# A minibinder against an ABM domain-containing protein

The target was an ABM domain-containing protein from a Chloroflexota bacterium.

Target sequence: MTGRVTVFFEANPERRARLLELLRADAEGSPAEPGNVCFRVSQDIVDSDRFVICEDWESREALHEHFEQDYAKAVKAAFTDPQLITGFDTWFAGEGA

Starting binder: SERELLENLVRAINRFQEKYPKGPTLILRLKNKRYFFIIQDAEGNSVEIELTREQAKVTMEHMEVLAMYLR

This is the structural model for those sequences.
Amino acid sequence: MTGRVTVFFEANPERRARLLELLRADAEGSPAEPGNVCFRVSQDIVDSDRFVICEDWESREALHEHFEQDYAKAVKAAFTDPQLITGFDTWFAGEGA
Amino acid sequence: SERELLENLVRAINRFQEKYPKGPTLILRLKNKRYFFIIQDAEGNSVEIELTREQAKVTMEHMEVLAMYLR
């Protein structure tokens, strides 16, 4: 079973630079992790405060190990920090079976 | 407690799948300063559970585990 996560989110405009620092560290580290298939952070071309993270991992175990990394923990913590992120939808898909 | 929260969310997932067994998605949402855990399927059926910020933190930390309960 693969680990697929899609995250849509909105930054606090006043703290966007800090959020970008966190996102960059995650995006630089994650592709080198065992089991990463895809890790992309995209910024919306119309609204620079909106972002998408698309993640694919070979297994749930690989995704779990990703969340143990310091850069992944920092991004995850940002999602419950209203000073950094003002809105989000995090989608965890099932197998569809 | 964290355990009680996670157990309640798992029960909600299981109950949803008993009624709507086709491939639901789990969503954690922040909108208008409010946090929600959502189970929904492609046919428009959904359950929404509002969470406190602290509950949302615990839920975010365990989303990959909660997703293991999806069929």

All structures here were computed rather than measured, so every effect on binding is a prediction.

## Strand and helix near the target's W91 and F92

The first mutant, T25V, was expected to leave affinity about the same. In the binder's first strand, T25 rested against the target's W91. Valine, similar in shape but lacking the hydroxyl, kept that contact and also reached the target's A93. The extra nonpolar contact brought no evident gain, and the starting design remained the running best.

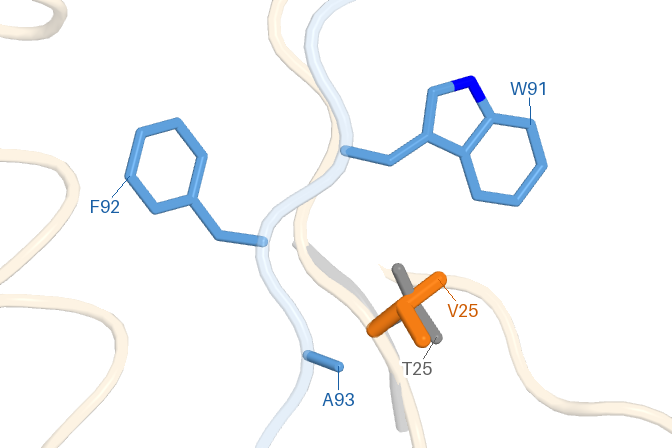
T25V near the target's W91, F92 and A93, with the old side chain in gray, the new one in orange and target residues in blue. Only one of the repeated predictions is pictured each time, with dashes for its possible hydrogen bonds; a bond that most other predictions lack is treated as absent in the text.

E64Q, in the binder's second helix, was expected to reduce affinity. Glutamate lay against the target's L63 and F67, whereas glutamine met V5, L63 and F92. The binder's E61 gained contact with the target's K76, but its M60 lost that residue and its R53 lost the target's P82. Since the two side chains are nearly the same size, the missing negative charge may have mattered. E64 was retained.

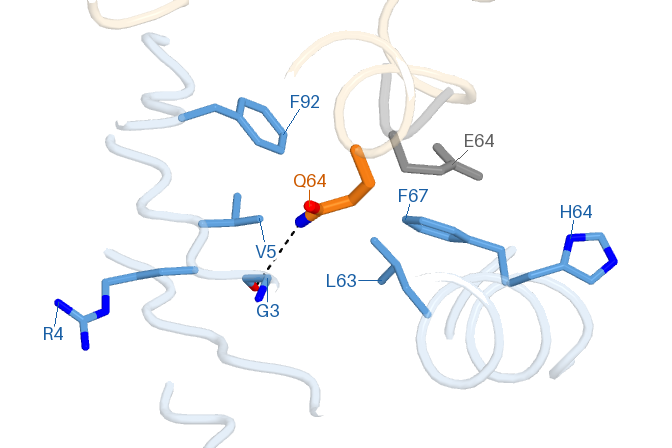
E64Q with the target's V5, L63, H64, F67 and F92.

With T25S, affinity was expected to be enhanced. Serine touched the target's W91 as threonine had, and the binder's R53 lost contact with the target's P82, so the contacts did not explain the gain. Unlike threonine and valine, serine has no branch near the backbone and may have fitted more easily. This mutant became the running best.

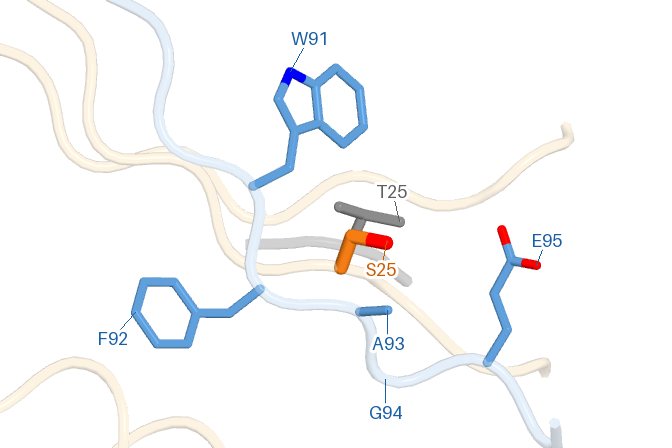
T25S beside the target's W91 through E95.

## The paired strands and the neighboring hydrophobic surface

The replacement M60F was expected to reduce affinity and was dropped. From the binder's second helix, methionine reached the target's K76, F79 and F88. Phenylalanine kept K76 and F79 but exchanged F88 for T90. A rigid ring probably could not follow this surface as a flexible chain did.

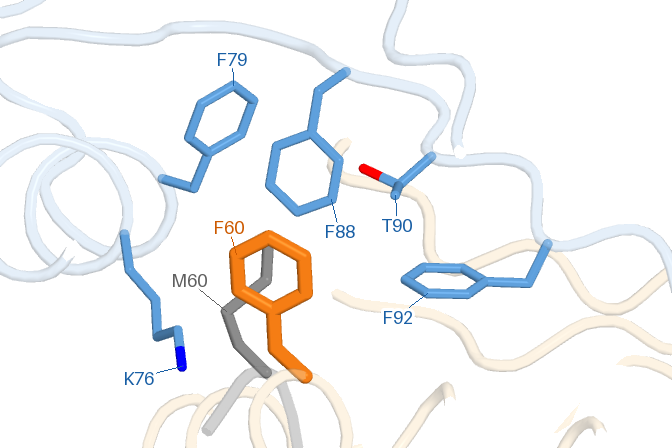
M60F among the target's K76, F79, F88, T90 and F92.

A reduction in affinity was expected from L28I. Both isomers, in the binder's first strand, leaned on the target's F88 and made backbone hydrogen bonding contact with T90. However, the binder's M60 no longer touched the target's K76. Moving the branch closer to the backbone may have disturbed the surrounding packing, and leucine stayed.

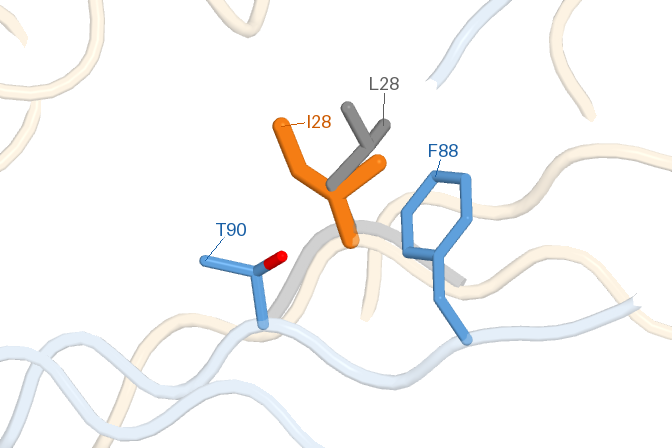
L28I with the target's F88 and T90.

P24V was expected to enhance affinity. At the start of the binder's first strand, proline and valine both paired through the backbone with the target's G94, so no new contact accounted for the result. Valine favors extended strands and lacks proline's constraining ring, which may have steadied this end of the pairing. The running best now carried P24V+T25S.

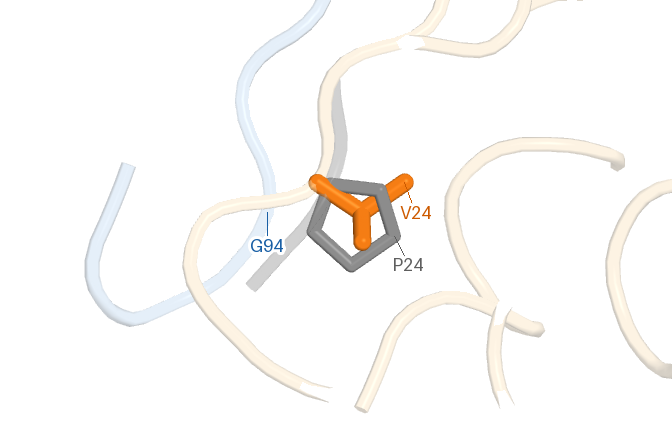
P24V beside the target's G94.

For M63L, the expectation was sharply reduced affinity. Methionine, in the binder's second helix, lay against the target's F92, and leucine kept that contact while adding T90. The longer contact list concealed the cause, although a branched side chain may have crowded a space suited to a slender one. M63 was kept.

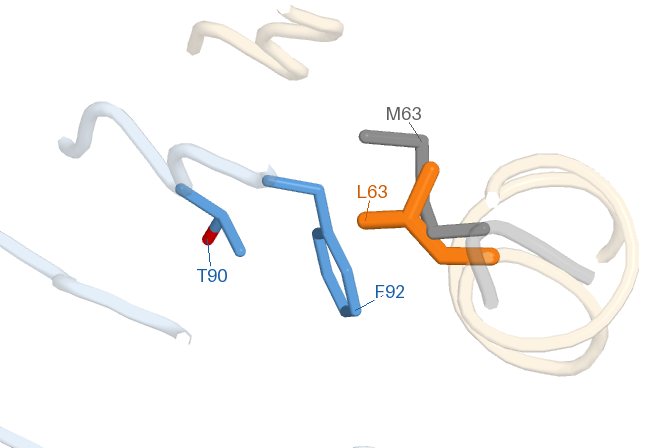
M63L against the target's T90 and F92.

R29K was expected to reduce affinity greatly and was set aside. In the binder's first strand, arginine lay against the target's D89 and formed a salt bridge with it, and lysine did the same. The two present their positive charge differently, but nothing in the contacts explained so large a loss.

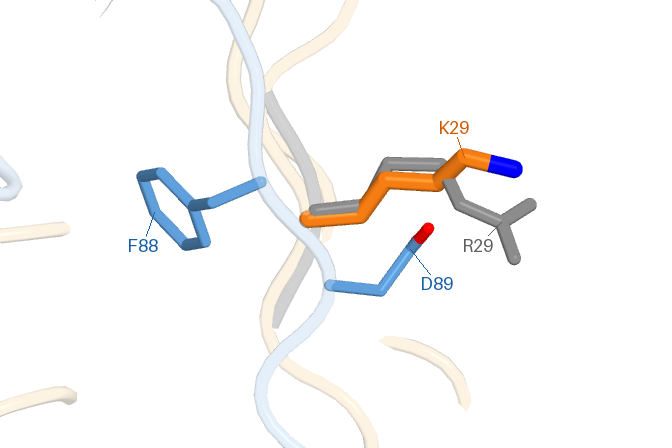
R29K near the target's F88 and D89.

M60K was expected to reduce affinity severely. Of methionine's target partners, K76, F79 and F88, lysine retained only F79. Although also long and flexible, it brought a positive charge to an aromatic surface beside the target's own K76, which probably discouraged close packing. The running best was unchanged.

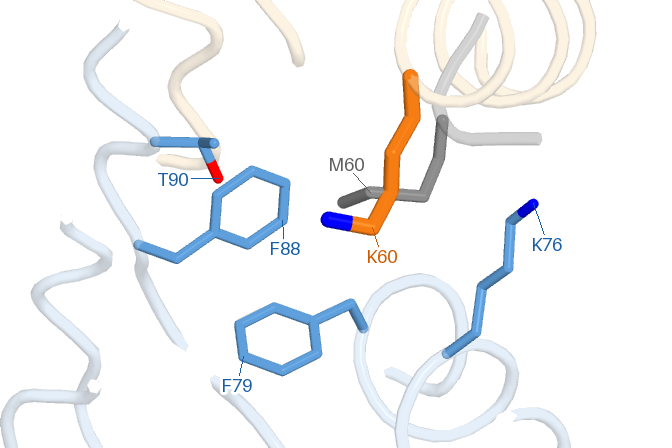
M60K with the target's K76, F79, F88 and T90.

## The helix facing the target's H64 and K76

A large reduction in affinity was expected for E64Y. In the running best, the binder's E64 now formed a salt bridge with the target's K76 as well as touching L63 and F67. Tyrosine kept L63, lost F67 and the salt bridge, and met the target's H64 with a hydrogen bond. The binder's L70 also reached the target's A93. These gains apparently could not offset a bulky, neutral ring in place of an acid, and the mutant was discarded.

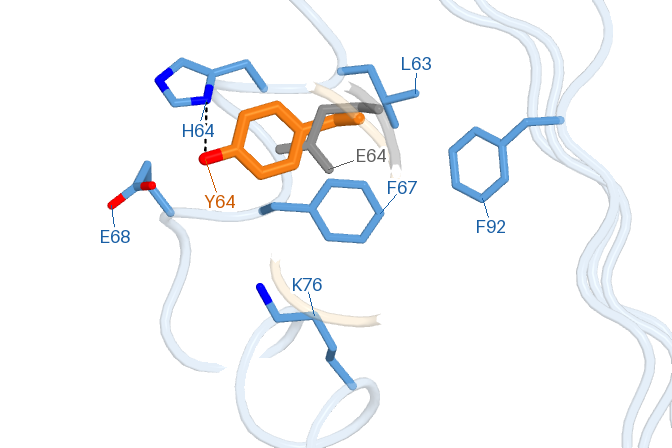
E64Y among the target's L63, H64, F67, E68, K76 and F92.

M60F, tried again now that V24 was present, was expected to reduce affinity greatly. The ring once more traded the target's F88 for T90 while keeping K76 and F79. This time the binder's E64 also lost its salt bridge to the target's K76, which may have deepened the penalty. Methionine stayed.

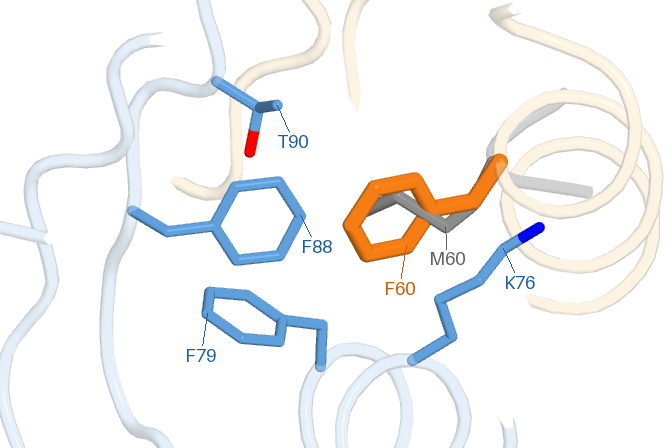
M60F beside the target's K76, F79, F88 and T90.

Shortening the acid with E64D was expected to enhance affinity. Aspartate gave up the target's L63 and the K76 salt bridge, kept F67, and settled against H64 with a hydrogen bond. The binder's R53 regained the target's P82, and its M63 reached the target's F67. Because tyrosine had also bonded to H64, that bond alone was an unlikely explanation. A compact acid may have let the helix sit more snugly. The running best became P24V+T25S+E64D.

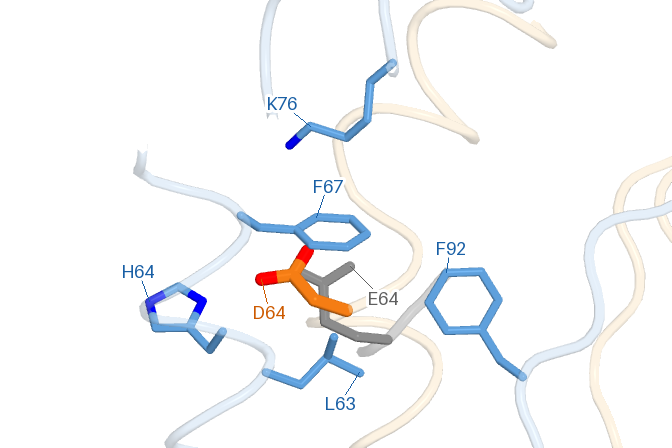
E64D with the target's L63, H64, F67, K76 and F92.

D64L was expected to reduce affinity by a wide margin. Leucine touched the target's L63, H64 and F92, but lost F67 and could not hydrogen-bond to H64. The binder's R53, M63 and A67 parted from the target's P82, F67 and F92, respectively, although its I27 gained the target's D89. Aspartate stayed. With glutamine, tyrosine and leucine each faring worse than the acid it replaced, the site appeared to prefer negative charge.

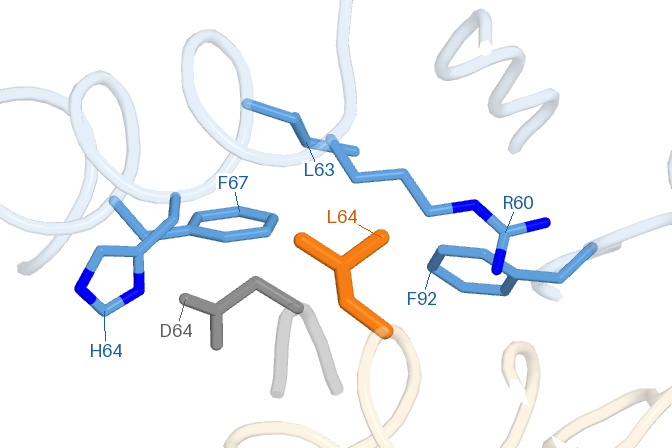
D64L among the target's R60, L63, H64, F67 and F92.

## Around the target's D89 and T80

On this running best, R29K was expected to leave affinity essentially unchanged. Lysine again preserved both the packing and the salt bridge with the target's D89. Its earlier penalty therefore seemed to depend on the rest of the design, or to reflect uncertainty in the prediction, and the contacts did not distinguish these possibilities. Arginine was retained.

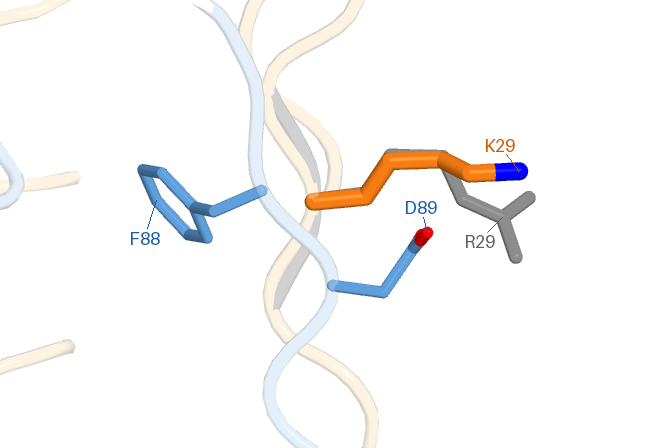
R29K beside the target's F88 and D89.

Little change in affinity was expected from K57R, in the binder's second helix. Either residue rested on the target's T80 without forming a salt bridge, suggesting that a long side chain served regardless of which basic group ended it. The replacement was not carried forward.

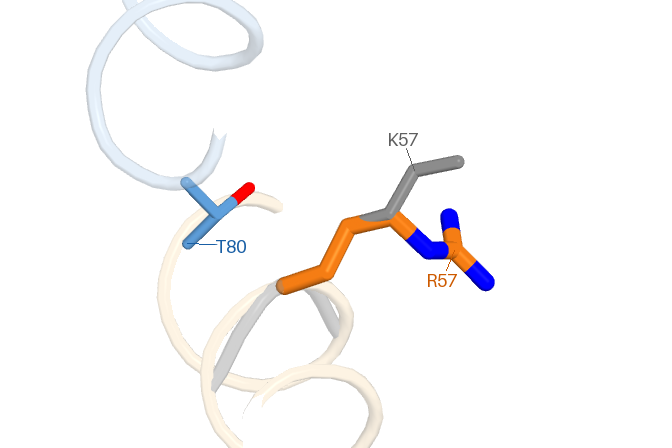
K57R against the target's T80.

Y35N, too, was expected to have little effect on affinity. Tyrosine, in the binder's second strand, touched the target's T80 and F88, whereas asparagine made no lasting contact. The binder's R53 also lost its hydrogen bond to the target's T80 backbone, and its M63 and D64 lost packing with the target's F67 and H64, respectively. Why these losses cost so little was unclear, but the ring seemed dispensable. The running best kept Y35.

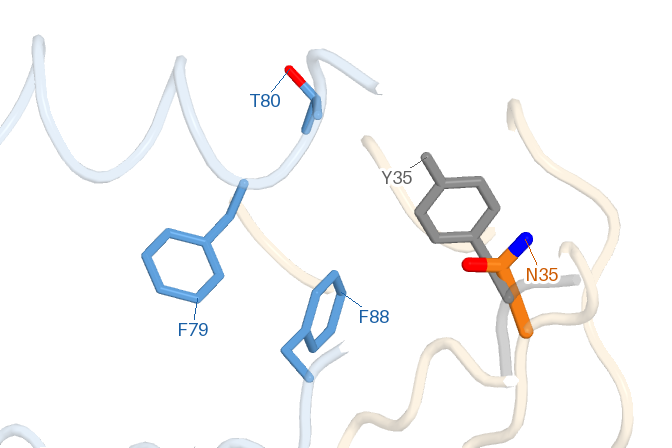
Y35N near the target's F79, T80 and F88.

## Around the target's F88 and F92

M60D was expected to reduce affinity drastically and was not kept. Aspartate lost the target's K76, F79 and F88 and only grazed T80. The binder's I27 and Q40 picked up the target's D89 and W91, while its R53, M63 and D64 lost packing with the target's P82, F67 and H64. A short, charged side chain presumably could not cover the aromatic surface, and the binder shifted.

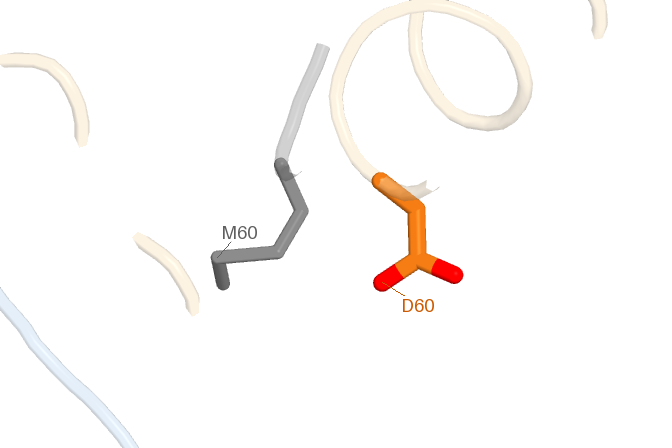
M60D, with the old binder laid onto the new pose and no target residue close enough to be drawn.

L26R was expected to bring a steep reduction in affinity. Leucine, in the binder's first strand, paired through its backbone with the target's F92. Arginine preserved this pairing, packed against F92 and added a hydrogen bond to its backbone. Yet the binder's V24 and D64 lost their hydrogen bonds to the target's G94 and H64, and its R53 left the target's P82, while its I27 gained the target's D89. Accommodating a long, charged side chain may have unsettled the wider interface, and L26 remained.

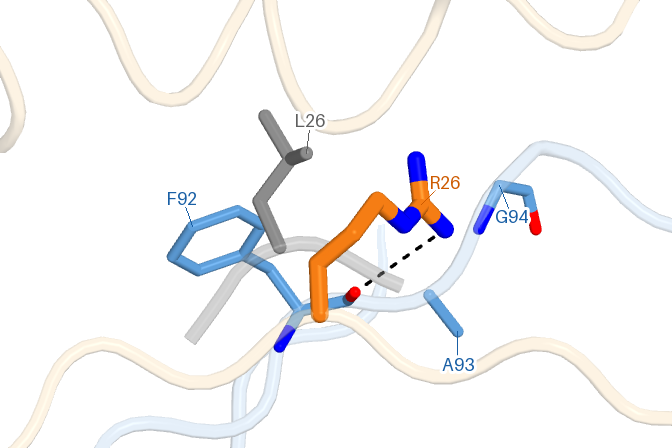
L26R beside the target's F92, A93 and G94.

With L28Y, affinity was expected to be greatly reduced. Tyrosine kept leucine's contact with the target's F88 and the backbone pairing with T90, but the binder's M60 lost its hold on F88. As with isoleucine, a change of shape here appeared to disturb the methionine's packing. The mutant was not adopted.

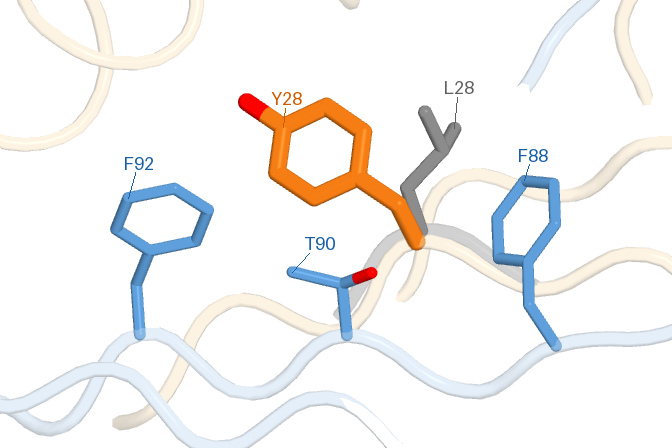
L28Y with the target's F88, T90 and F92.

## The whole interface

The best design overall carried P24V+T25S+E64D. It was expected to enhance affinity greatly over the starting binder, and its interface was predicted with confidence.

Final binder: SERELLENLVRAINRFQEKYPKGVSLILRLKNKRYFFIIQDAEGNSVEIELTREQAKVTMEHMDVLAMYLR

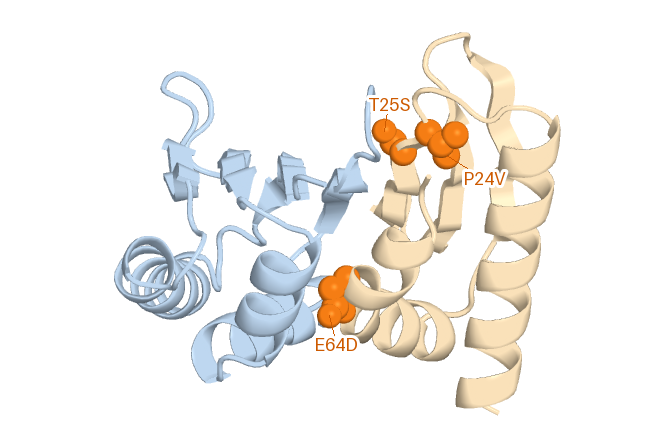
The final complex, with the target in pale blue, the binder in pale orange and the side chains that differ from the start as orange spheres.

The predictions favored a binder that extended the target's sheet, with binder positions 24, 26, 28 and 30 pairing through the backbone with the target's G94, F92, T90 and F88. Along this binder strand they preferred valine to proline at 24, a small serine at 25, and leucine at 26 and 28. Opposite the target's D89, arginine at binder position 29 was the safer choice, since lysine matched it in only one setting.

On the binder's helix, they favored flexible, unbranched methionines at 60 and 63, covering the target's F79 and F88 and its F67 and F92, respectively. Binder position 64 did best with a short acid facing the target's H64, while positions 35 and 57 tolerated the replacements tried. The changes to avoid were a charge or ring at binder position 60, leucine at 63, a neutral residue at 64, arginine at 26, and isoleucine or tyrosine at 28. Added contacts were a poor guide to predicted affinity, which seemed to depend more on side chains fitting without displacing their neighbors.